Researcher: The target is an endonuclease from Dermacoccus, with the sequence: MTDARALAAKLVAAHGETFAERAGVRLVDESAALWQLLVVAQLLSARIRAEAALASARELFAIGCTTPSGTRATSWQQRVDALGRGGYRRYDFSTSTRLGKNAGTIRERWDDDLRRLRDEAGADPKRIVKLLQEFDGIGPTGAGIVVREVQSTWHLREPFADTLTVKGARLAGLPIDAAALADLVAPDERAALAAALVVVARQPGVLDELG

The starting minibinder is: SFPEFLSKKEYKAAFGKLAEEKFKEMYKKKGMDFDEKEFKELMDLLNDDLIVLSGGKKPGKASYKVASAFFNSL

The predicted pose of the binder on its target:
């Protein structure tokens, strides 16, 4: 456990930046920040480079898509143009349409507040994943990104580790059990550890650089 | 119903053609090949209200403006 805790700390320090942070989202337990995370996850759900998805998220936030109501206040064309500025060009039309539809869904279902979605799910990560899929363009993978990143902000009913987190943990020689992984770091670092393990899963060579 | 001179089927066919022509134009302006999969995805995301908004008219220059205005209104 001591060696595992030390490795987890090194991984967080080297690779603990989440997708939310890379998109400029300060992920606090507020409706706006949670909406911004959902936007990021939706963009990452397409077959587009992560950098284009993150740049496009920042462009959408710059035109006011930082809240559900701000998103509804933008036009379809404004969102298409923002996506294009971020390099999100192939699926810009359908993605702009989905953003508008999802801004309506969150109003109708959860009064513009994903914390109501969490409460409906009883903070159960499996139920949260299911409810998140009511948003158009959010599948199991996209919903998994949301839960993985929100786990340091929300107190989940049980620990969560998505497929890529488990793969990264196995490659790093860490426990693959979600509860055991959660115990390696402070609660506010659990999303950062998961983010680092996703990096390991995609680029195992980063382990050699930790020394 | 919106205009009584065209059926729902006629509306869908006319709007689909206008939307496809606009989509091809927009892809050409981007320097990209027409993406039929993305076009179908976009049309599937839209509902019967798209057909009403098009007015059901056969395509022309004014019809392209209607299709463009529709995409901008989403």
């Amino acid at each position: 456990m001591t060696d595992a805790r030390a490795l987890a700390a090194k991984l967080v320090a080297a690779h603990g930046e989440t997708f939310a942070e890379r998109a400029g989202v300060r992920l606090v337990d507020e409706s706006a920040a949670l909406w911004q995370l959902l936007v990021v996850a939706q963009l990452l759900s397409a077959r587009i480079r992560a950098e284009a998805a993150l740049a496009s998220a920042r462009e959408l936030f710059a035109i006011g898509c930082t809240t559900p109501s701000g998103t509804r206040a933008t036009s379809w064309q404004q969102r298409v143009d923002a996506l294009g500025r971020g390099g999100y060009r192939r699926y810009d039309f359908s993605t702009s349409t989905r953003l508008g539809k999802n801004a309506g869904t969150i109003r109708e279902r959860w009064d513009d507040d994903l914390r109501r979605l969490r409460d409906e799910a009883g903070a159960d990560p499996k139920r949260i994943v299911k409810l998140l899929q009511e948003f158009d363009g959010i599948g199991p993978t996209g919903a998994g990104i949301v839960v993985r990143e929100v786990q340091s902000t929300w107190h989940l009913r049980e620990p969560f580790a998505d497929t890529l987190t488990v793969k990264g943990a196995r490659l790093a020689g860490l426990p693959i059990d979600a509860a055991a992984l959660a115990d390696l770091v402070a609660p506010d670092e659990r999303a950062a550890l998961a983010a680092a393990l996703v990096v390991v899963a995609r680029q195992p060579g980063v382990l050699d650089e930790l020394g | 119903s919106f205009p009584e001179f065209l059926s729902k089927k006629e509306y869908k066919a006319a709007f689909g053609k206008l939307a496809e022509e606009k989509f091809k134009e927009m892809y050409k302006k981007k320097g990209m090949d027409f993406d039929e999969k993305e076009f179908k995805e976009l049309m599937d995301l839209l509902n019967d209200d798209l057909i009403v908004l098009s007015g059901g008219k056969k395509p022309g220059k004014a019809s392209y403006k209607v299709a463009s205005a529709f995409f901008n209104s989403l």

Modeller: Every structure and binding effect discussed here is computed, not measured.

Researcher: The first round is E41P, in the binder's second helix. What happens?

Modeller: It is predicted to be deleterious. The binder's E41 lies against the target's R98 and forms a salt bridge with it, whereas the proline variant cannot be placed reliably on the target. Proline removes the charge and tends to disrupt a helix, and either could be responsible. The starting design remains our template, the best so far and the base for the next mutation.

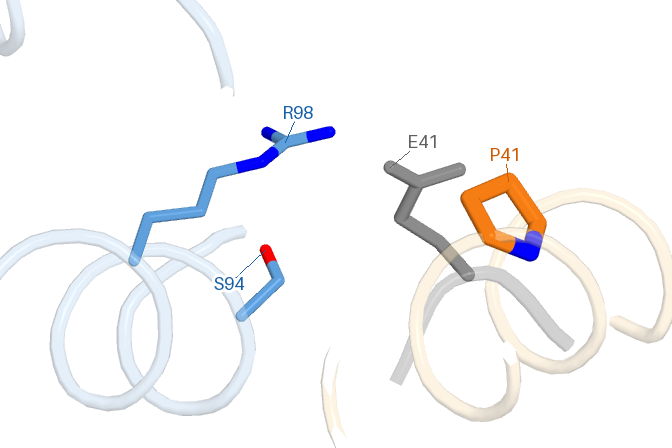
E41P beside the target's S94 and R98, with the old side chain in gray, the new one in orange and target residues in blue. Each close-up shows one of several predicted models, with close polar atoms joined by dashes; the description keeps to bonds found in a majority of the models.

Researcher: What about D49Y in the second helix, together with S68K in the third?

Modeller: The pair is predicted to be strongly beneficial and becomes the template. D49 has no lasting contact, but Y49 rests against the target's W76, T97, G100 and K101 and hydrogen bonds to R79. A tyrosine suits this spot, offering a broad ring for packing and a hydroxyl for the arginine. The binder also shifts: its F23 and L46 reach W76, and its L42 reaches S94. In exchange, its D35 loses a salt bridge to R90, and its E38 lets go of Y91 and the S94 backbone. Position 68 makes no steady contact before or after, so Y49 is the likelier cause, although this round does not separate them.

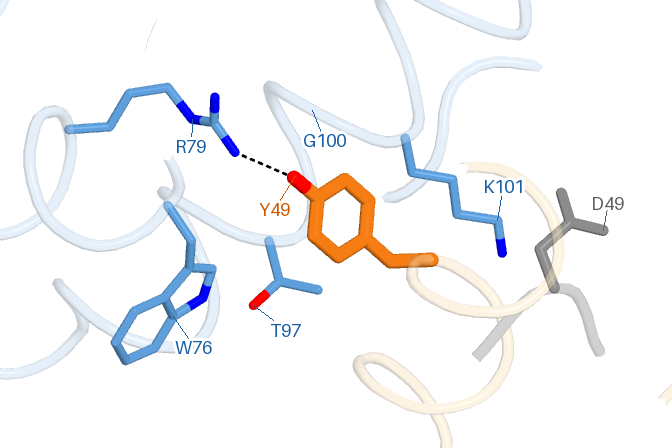
D49Y among the target's W76, R79, T97, G100 and K101, with the old binder overlaid on the new pose.

Researcher: How does Y49N compare with that template?

Modeller: It is predicted to be strongly deleterious, and no dependable binding arrangement emerges. Asparagine can hydrogen bond, but it is probably too small to cover the target surface from W76 to K101 as the ring does.

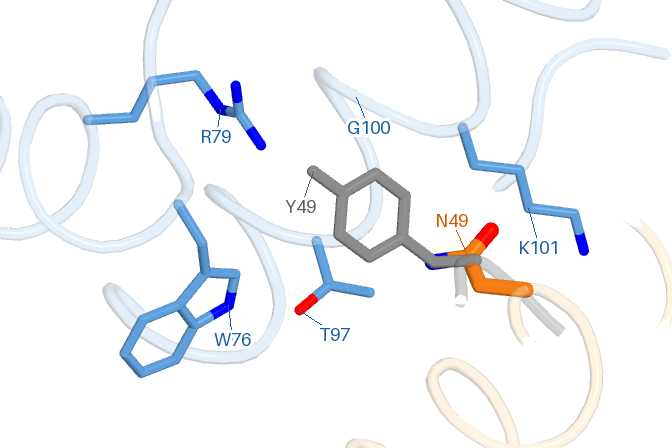
Y49N with the target's W76, R79, T97, G100 and K101.

Researcher: And K30Q in the first helix with L45Y in the second?

Modeller: Together they are predicted to be highly deleterious, so neither is kept. At binder position 30, glutamine still touches the target's F93, but the salt bridge to D92 becomes a hydrogen bond and the bond to the R89 backbone disappears. The binder's L45 spans S94, T97 and R98, while tyrosine packs and hydrogen bonds with R98 alone, and the binder moves. Lost charge, added bulk or both may be the cause.

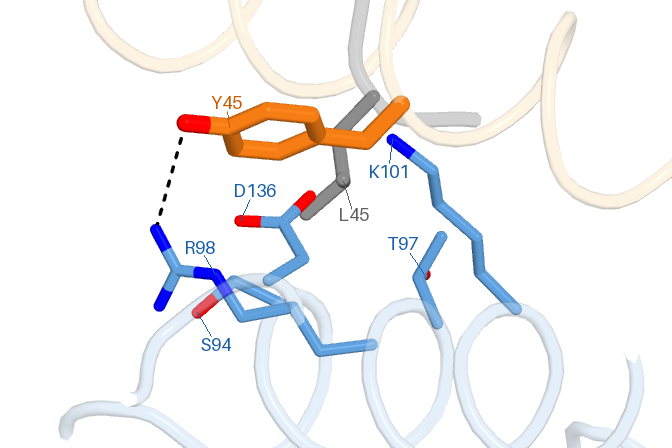
L45Y near the target's S94, T97, R98, K101 and D136.

Researcher: What does F70A do in the third helix?

Modeller: The predicted effect is strongly deleterious. The binder's F70 leans on the target's W76, and alanine makes no steady contact. The binder's L46 also leaves W76, which suggests that F70 helps hold a hydrophobic cluster around the tryptophan. The salt bridge from binder D35 to R90 returns but does not make up the loss.

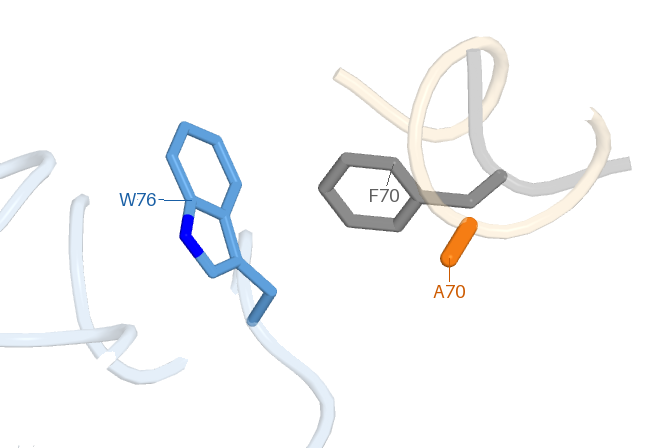
F70A next to the target's W76.

Researcher: Next is Y27N, in the first helix.

Modeller: That is predicted to be severely deleterious. The binder's Y27 sits against the target's F93, and with asparagine the complex becomes uncertain. A short polar side chain is presumably a poor substitute where two aromatic rings meet.

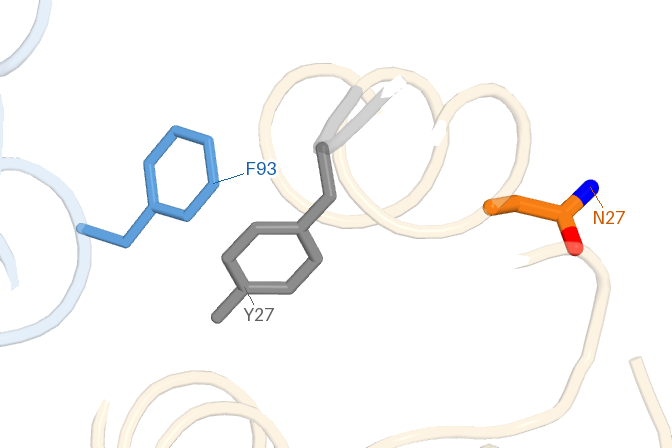
Y27N by the target's F93, with the variant overlaid on the earlier design's pose.

Researcher: How do F23V, in the first helix, and L45F fare together?

Modeller: They are predicted to be strongly deleterious. In the template, F23 bridges the target's W76 and F93, and L45 lies along S94, T97 and R98. The variant has no trustworthy placement. Valine may be too short to bridge the rings, or phenylalanine too bulky at 45, but the two effects cannot be told apart.

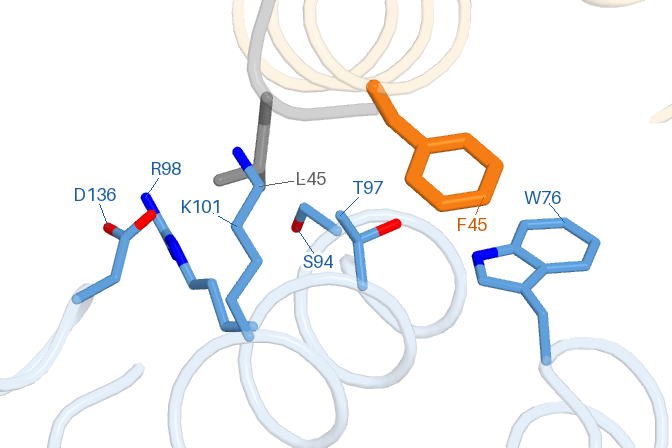
L45F with the target's W76, S94, T97, R98, K101 and D136.

Researcher: What is the prediction for Y49Q?

Modeller: It is strongly deleterious in the prediction. Glutamine only grazes the target's T97 and K101, giving up the tyrosine's contacts with W76, G100 and R79. The binder's L46 comes away from W76 and T97 as well. Its E38 regains contacts with Y91 and S94, but these apparently cannot replace the packing around the ring.

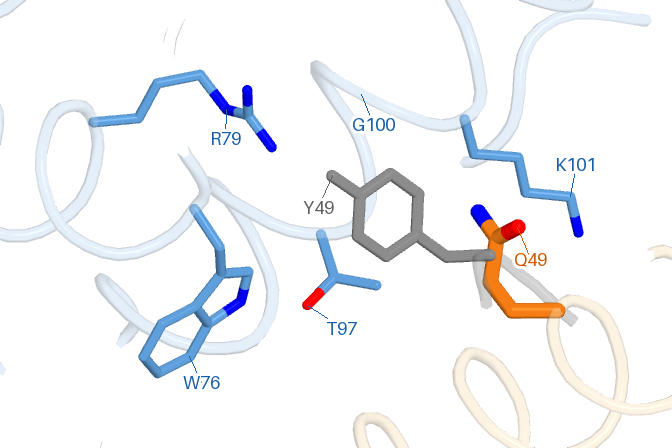
Y49Q among the target's W76, R79, T97, G100 and K101.

Researcher: And L45Q combined with F70V?

Modeller: This round is also predicted to be highly deleterious, and it leaves the binder's position unresolved. One mutation puts a polar group where leucine meets the target's S94, T97 and R98, and the other removes a ring from beside W76. Either could undermine the packing.

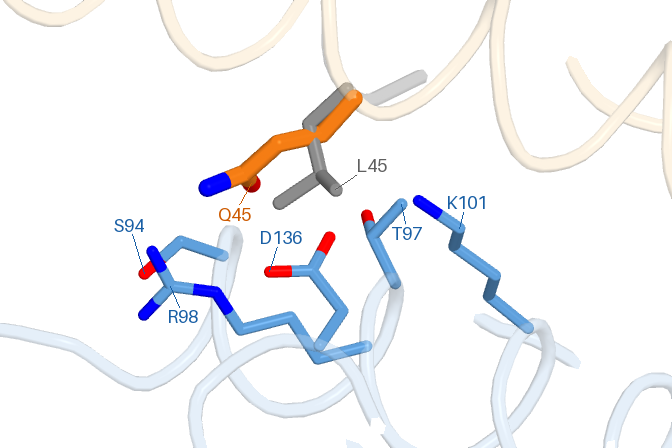
L45Q beside the target's S94, T97, R98, K101 and D136.

Researcher: What follows from M26I, in the first helix, with L45D?

Modeller: The combination is predicted to be deleterious. The binder's M26 touches both W76 and F93 on the target, while the shorter, branched isoleucine keeps only F93. Aspartate at 45 trades the leucine's packing for a salt bridge with the target's K101, but it also lies near the target's D136. Repulsion between those acids may offset the new pairing.

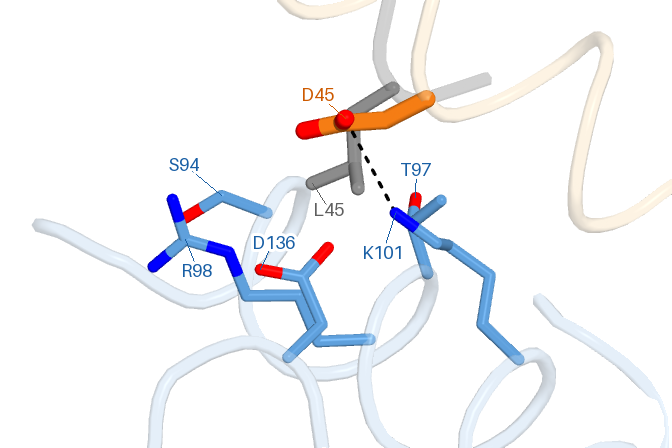
L45D with the target's S94, T97, R98, K101 and D136.

Researcher: How about Y49R?

Modeller: Arginine is predicted to be strongly deleterious there, with no convincing complex. It has the length that the amides lack, but it would bring positive charge toward the target's R79 and K101, and it probably cannot reproduce the tyrosine's fit against W76.

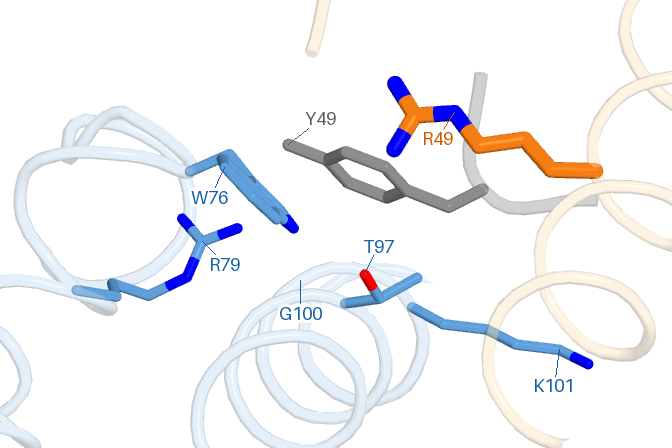
Y49R near the target's W76, R79, T97, G100 and K101.

Researcher: The next round pairs F23Y with F70S.

Modeller: A large deleterious effect is predicted. Both binder phenylalanines touch the target's W76, and F23 also touches F93. The variant gives no reliable structure to inspect, but both mutations put a hydroxyl into this hydrophobic cluster and serine also removes a ring, so either could contribute.

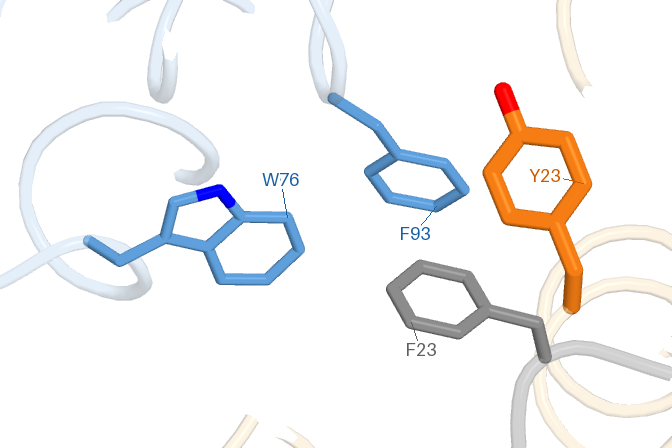
F23Y with the target's W76 and F93.

Researcher: And F70R on its own?

Modeller: It is predicted to be deleterious, so the template still carries only D49Y and S68K. Arginine loses the contact with the target's W76 and finds no steady partner. Elsewhere, the binder's V52 meets K101 and its D48 approaches the like-charged D136. As with alanine, the missing ring is the likely cost, though the contacts do not clearly explain why arginine costs less.

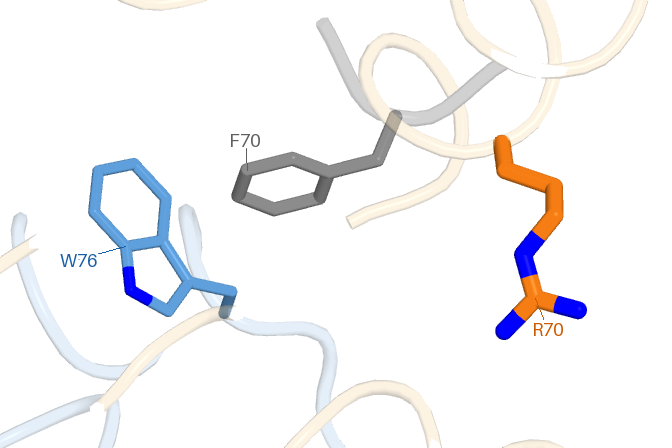
F70R beside the target's W76.

Researcher: What about M32F, in the loop between the first two helices?

Modeller: That mutation is predicted to be beneficial, and it joins the template. Methionine only brushes the target's R90, whereas phenylalanine lies against both R89 and R90. Arginines offer long carbon chains and flat ends for a ring to rest on, which plausibly explains the gain. The binder's V52 also reaches G104, while its D48 moves close to D136.

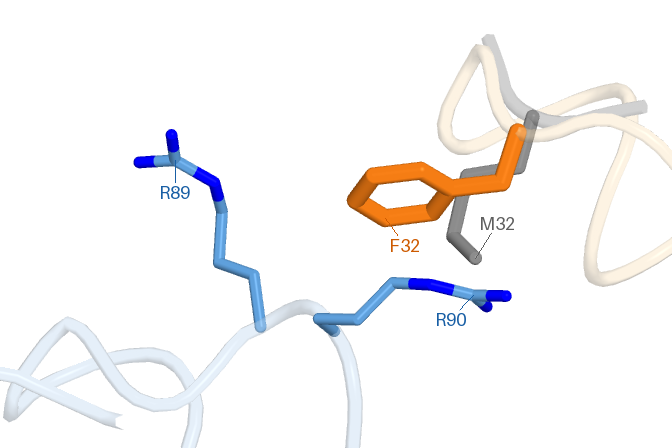
M32F next to the target's R89 and R90.

Researcher: Then come N47M, in the second helix, and G56P, in the loop after it.

Modeller: These are predicted to be beneficial, and both are carried forward. Binder position 47 has no steady target contact either way, and proline loses the glycine's faint touch on the target's E108, so the contacts do not explain the result. A stiffer loop or a more stable helix is possible, but neither mutation can be credited alone.

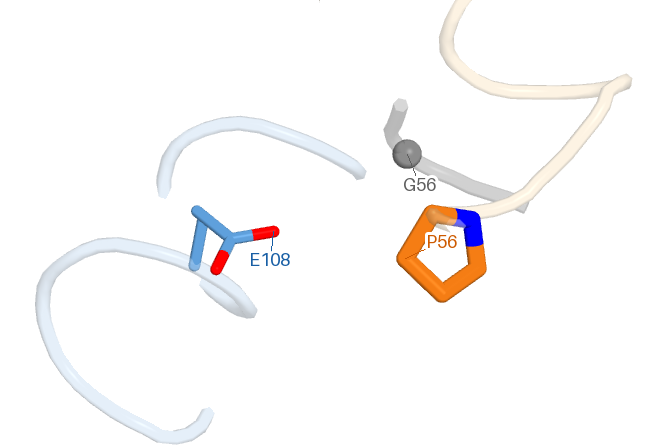
G56P with the target's E108.

Researcher: What does Y27M do to this template?

Modeller: It is predicted to be strongly deleterious. The tyrosine that rests on the target's F93 is gone, and the binder no longer settles into a credible position. Since both hydrophobic methionine and polar asparagine fare badly, the ring's shape seems to matter.

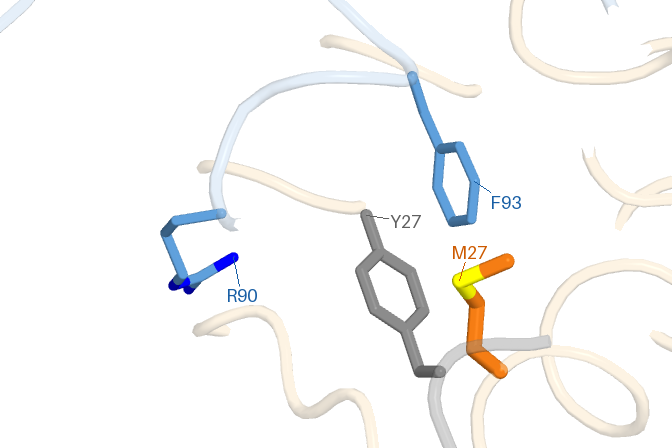
Y27M near the target's R90 and F93, with the variant overlaid on the earlier design's pose.

Researcher: And M26E in the first helix with L46F in the second?

Modeller: The prediction is deleterious, and the template stays as it is. Phenylalanine at 46 keeps the leucine's target partners, W76 and T97. Glutamate at 26 keeps F93 but loses W76. The binder's F23 also leaves W76, and its Y27 and K30 leave F93. A charge beside the aromatic patch, or extra bulk at 46, may loosen the first helix's fit.

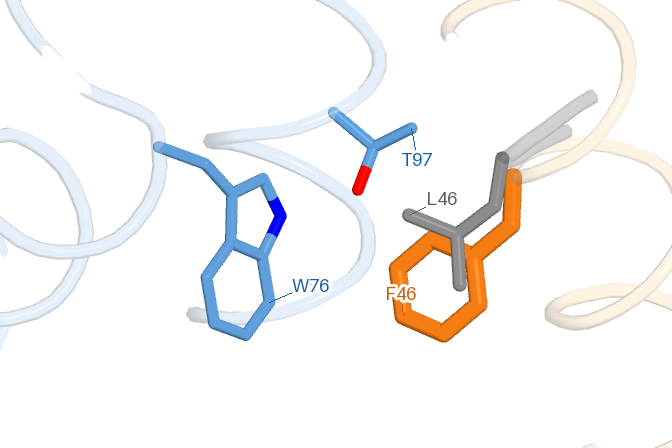
L46F beside the target's W76 and T97.

Researcher: What happens with F32W and Y49N together?

Modeller: They are predicted to be highly deleterious. Tryptophan at 32 still lies on the target's R89 and R90, although the binder's K30 loses its hydrogen bonds to R89. Asparagine at 49 touches T97 and K101 but misses W76, G100 and R79, and the binder's L46 slips off W76. Y49N alone is very costly in an earlier round and could account for this, leaving the effect of F32W unknown.

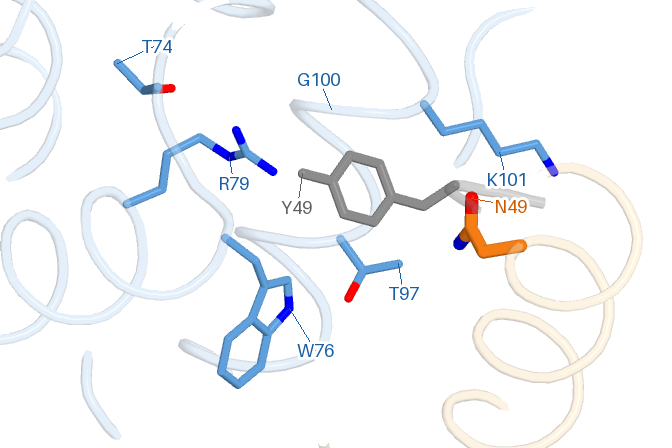
Y49N among the target's T74, W76, R79, T97, G100 and K101.

Researcher: Which design is best overall?

Modeller: The one carrying M32F, N47M, D49Y, G56P and S68K. That set is predicted to be strongly beneficial relative to the start, and its interface is modelled with confidence. The sequence is: SFPEFLSKKEYKAAFGKLAEEKFKEMYKKKGFDFDEKEFKELMDLLMDYLIVLSGPKKPGKASYKVAKAFFNSL

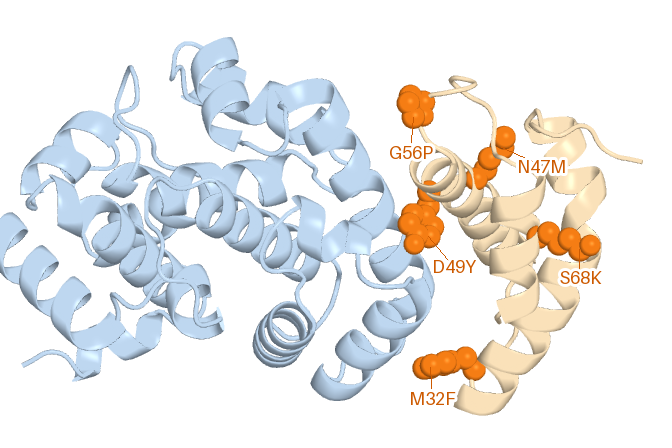
The whole final complex, with the target in pale blue, the binder in pale orange and side chains that differ from the start as orange spheres.

Researcher: So what does this target want from a binder?

Modeller: The predictions favor hydrophobic and aromatic cover for the target's W76 and F93. The binder's F23 and M26 touch both, its Y27 and L42 lie on F93, and its L46, F70 and L74 surround W76. Single mutations give the clearest support to rings at 27, 49 and 70, with tyrosine at 49 also bonding to the target's R79, and to phenylalanine at 32 against R89 and R90.

The predictions also favor keeping the binder's L45 along S94, T97 and R98, and its K30 opposite D92, though that evidence comes from paired mutations, as it does for 23, 26 and 46. In the final model, the binder's E38 and D48 add salt bridges to R90 and K101, respectively.

What to avoid is replacing the key rings with small, polar or flexible side chains, placing positive charge at 49, or putting proline in the helix at 41. Acids at 26 and 45 are suspect too. In these predictions, a new salt bridge does not make up for lost packing around W76.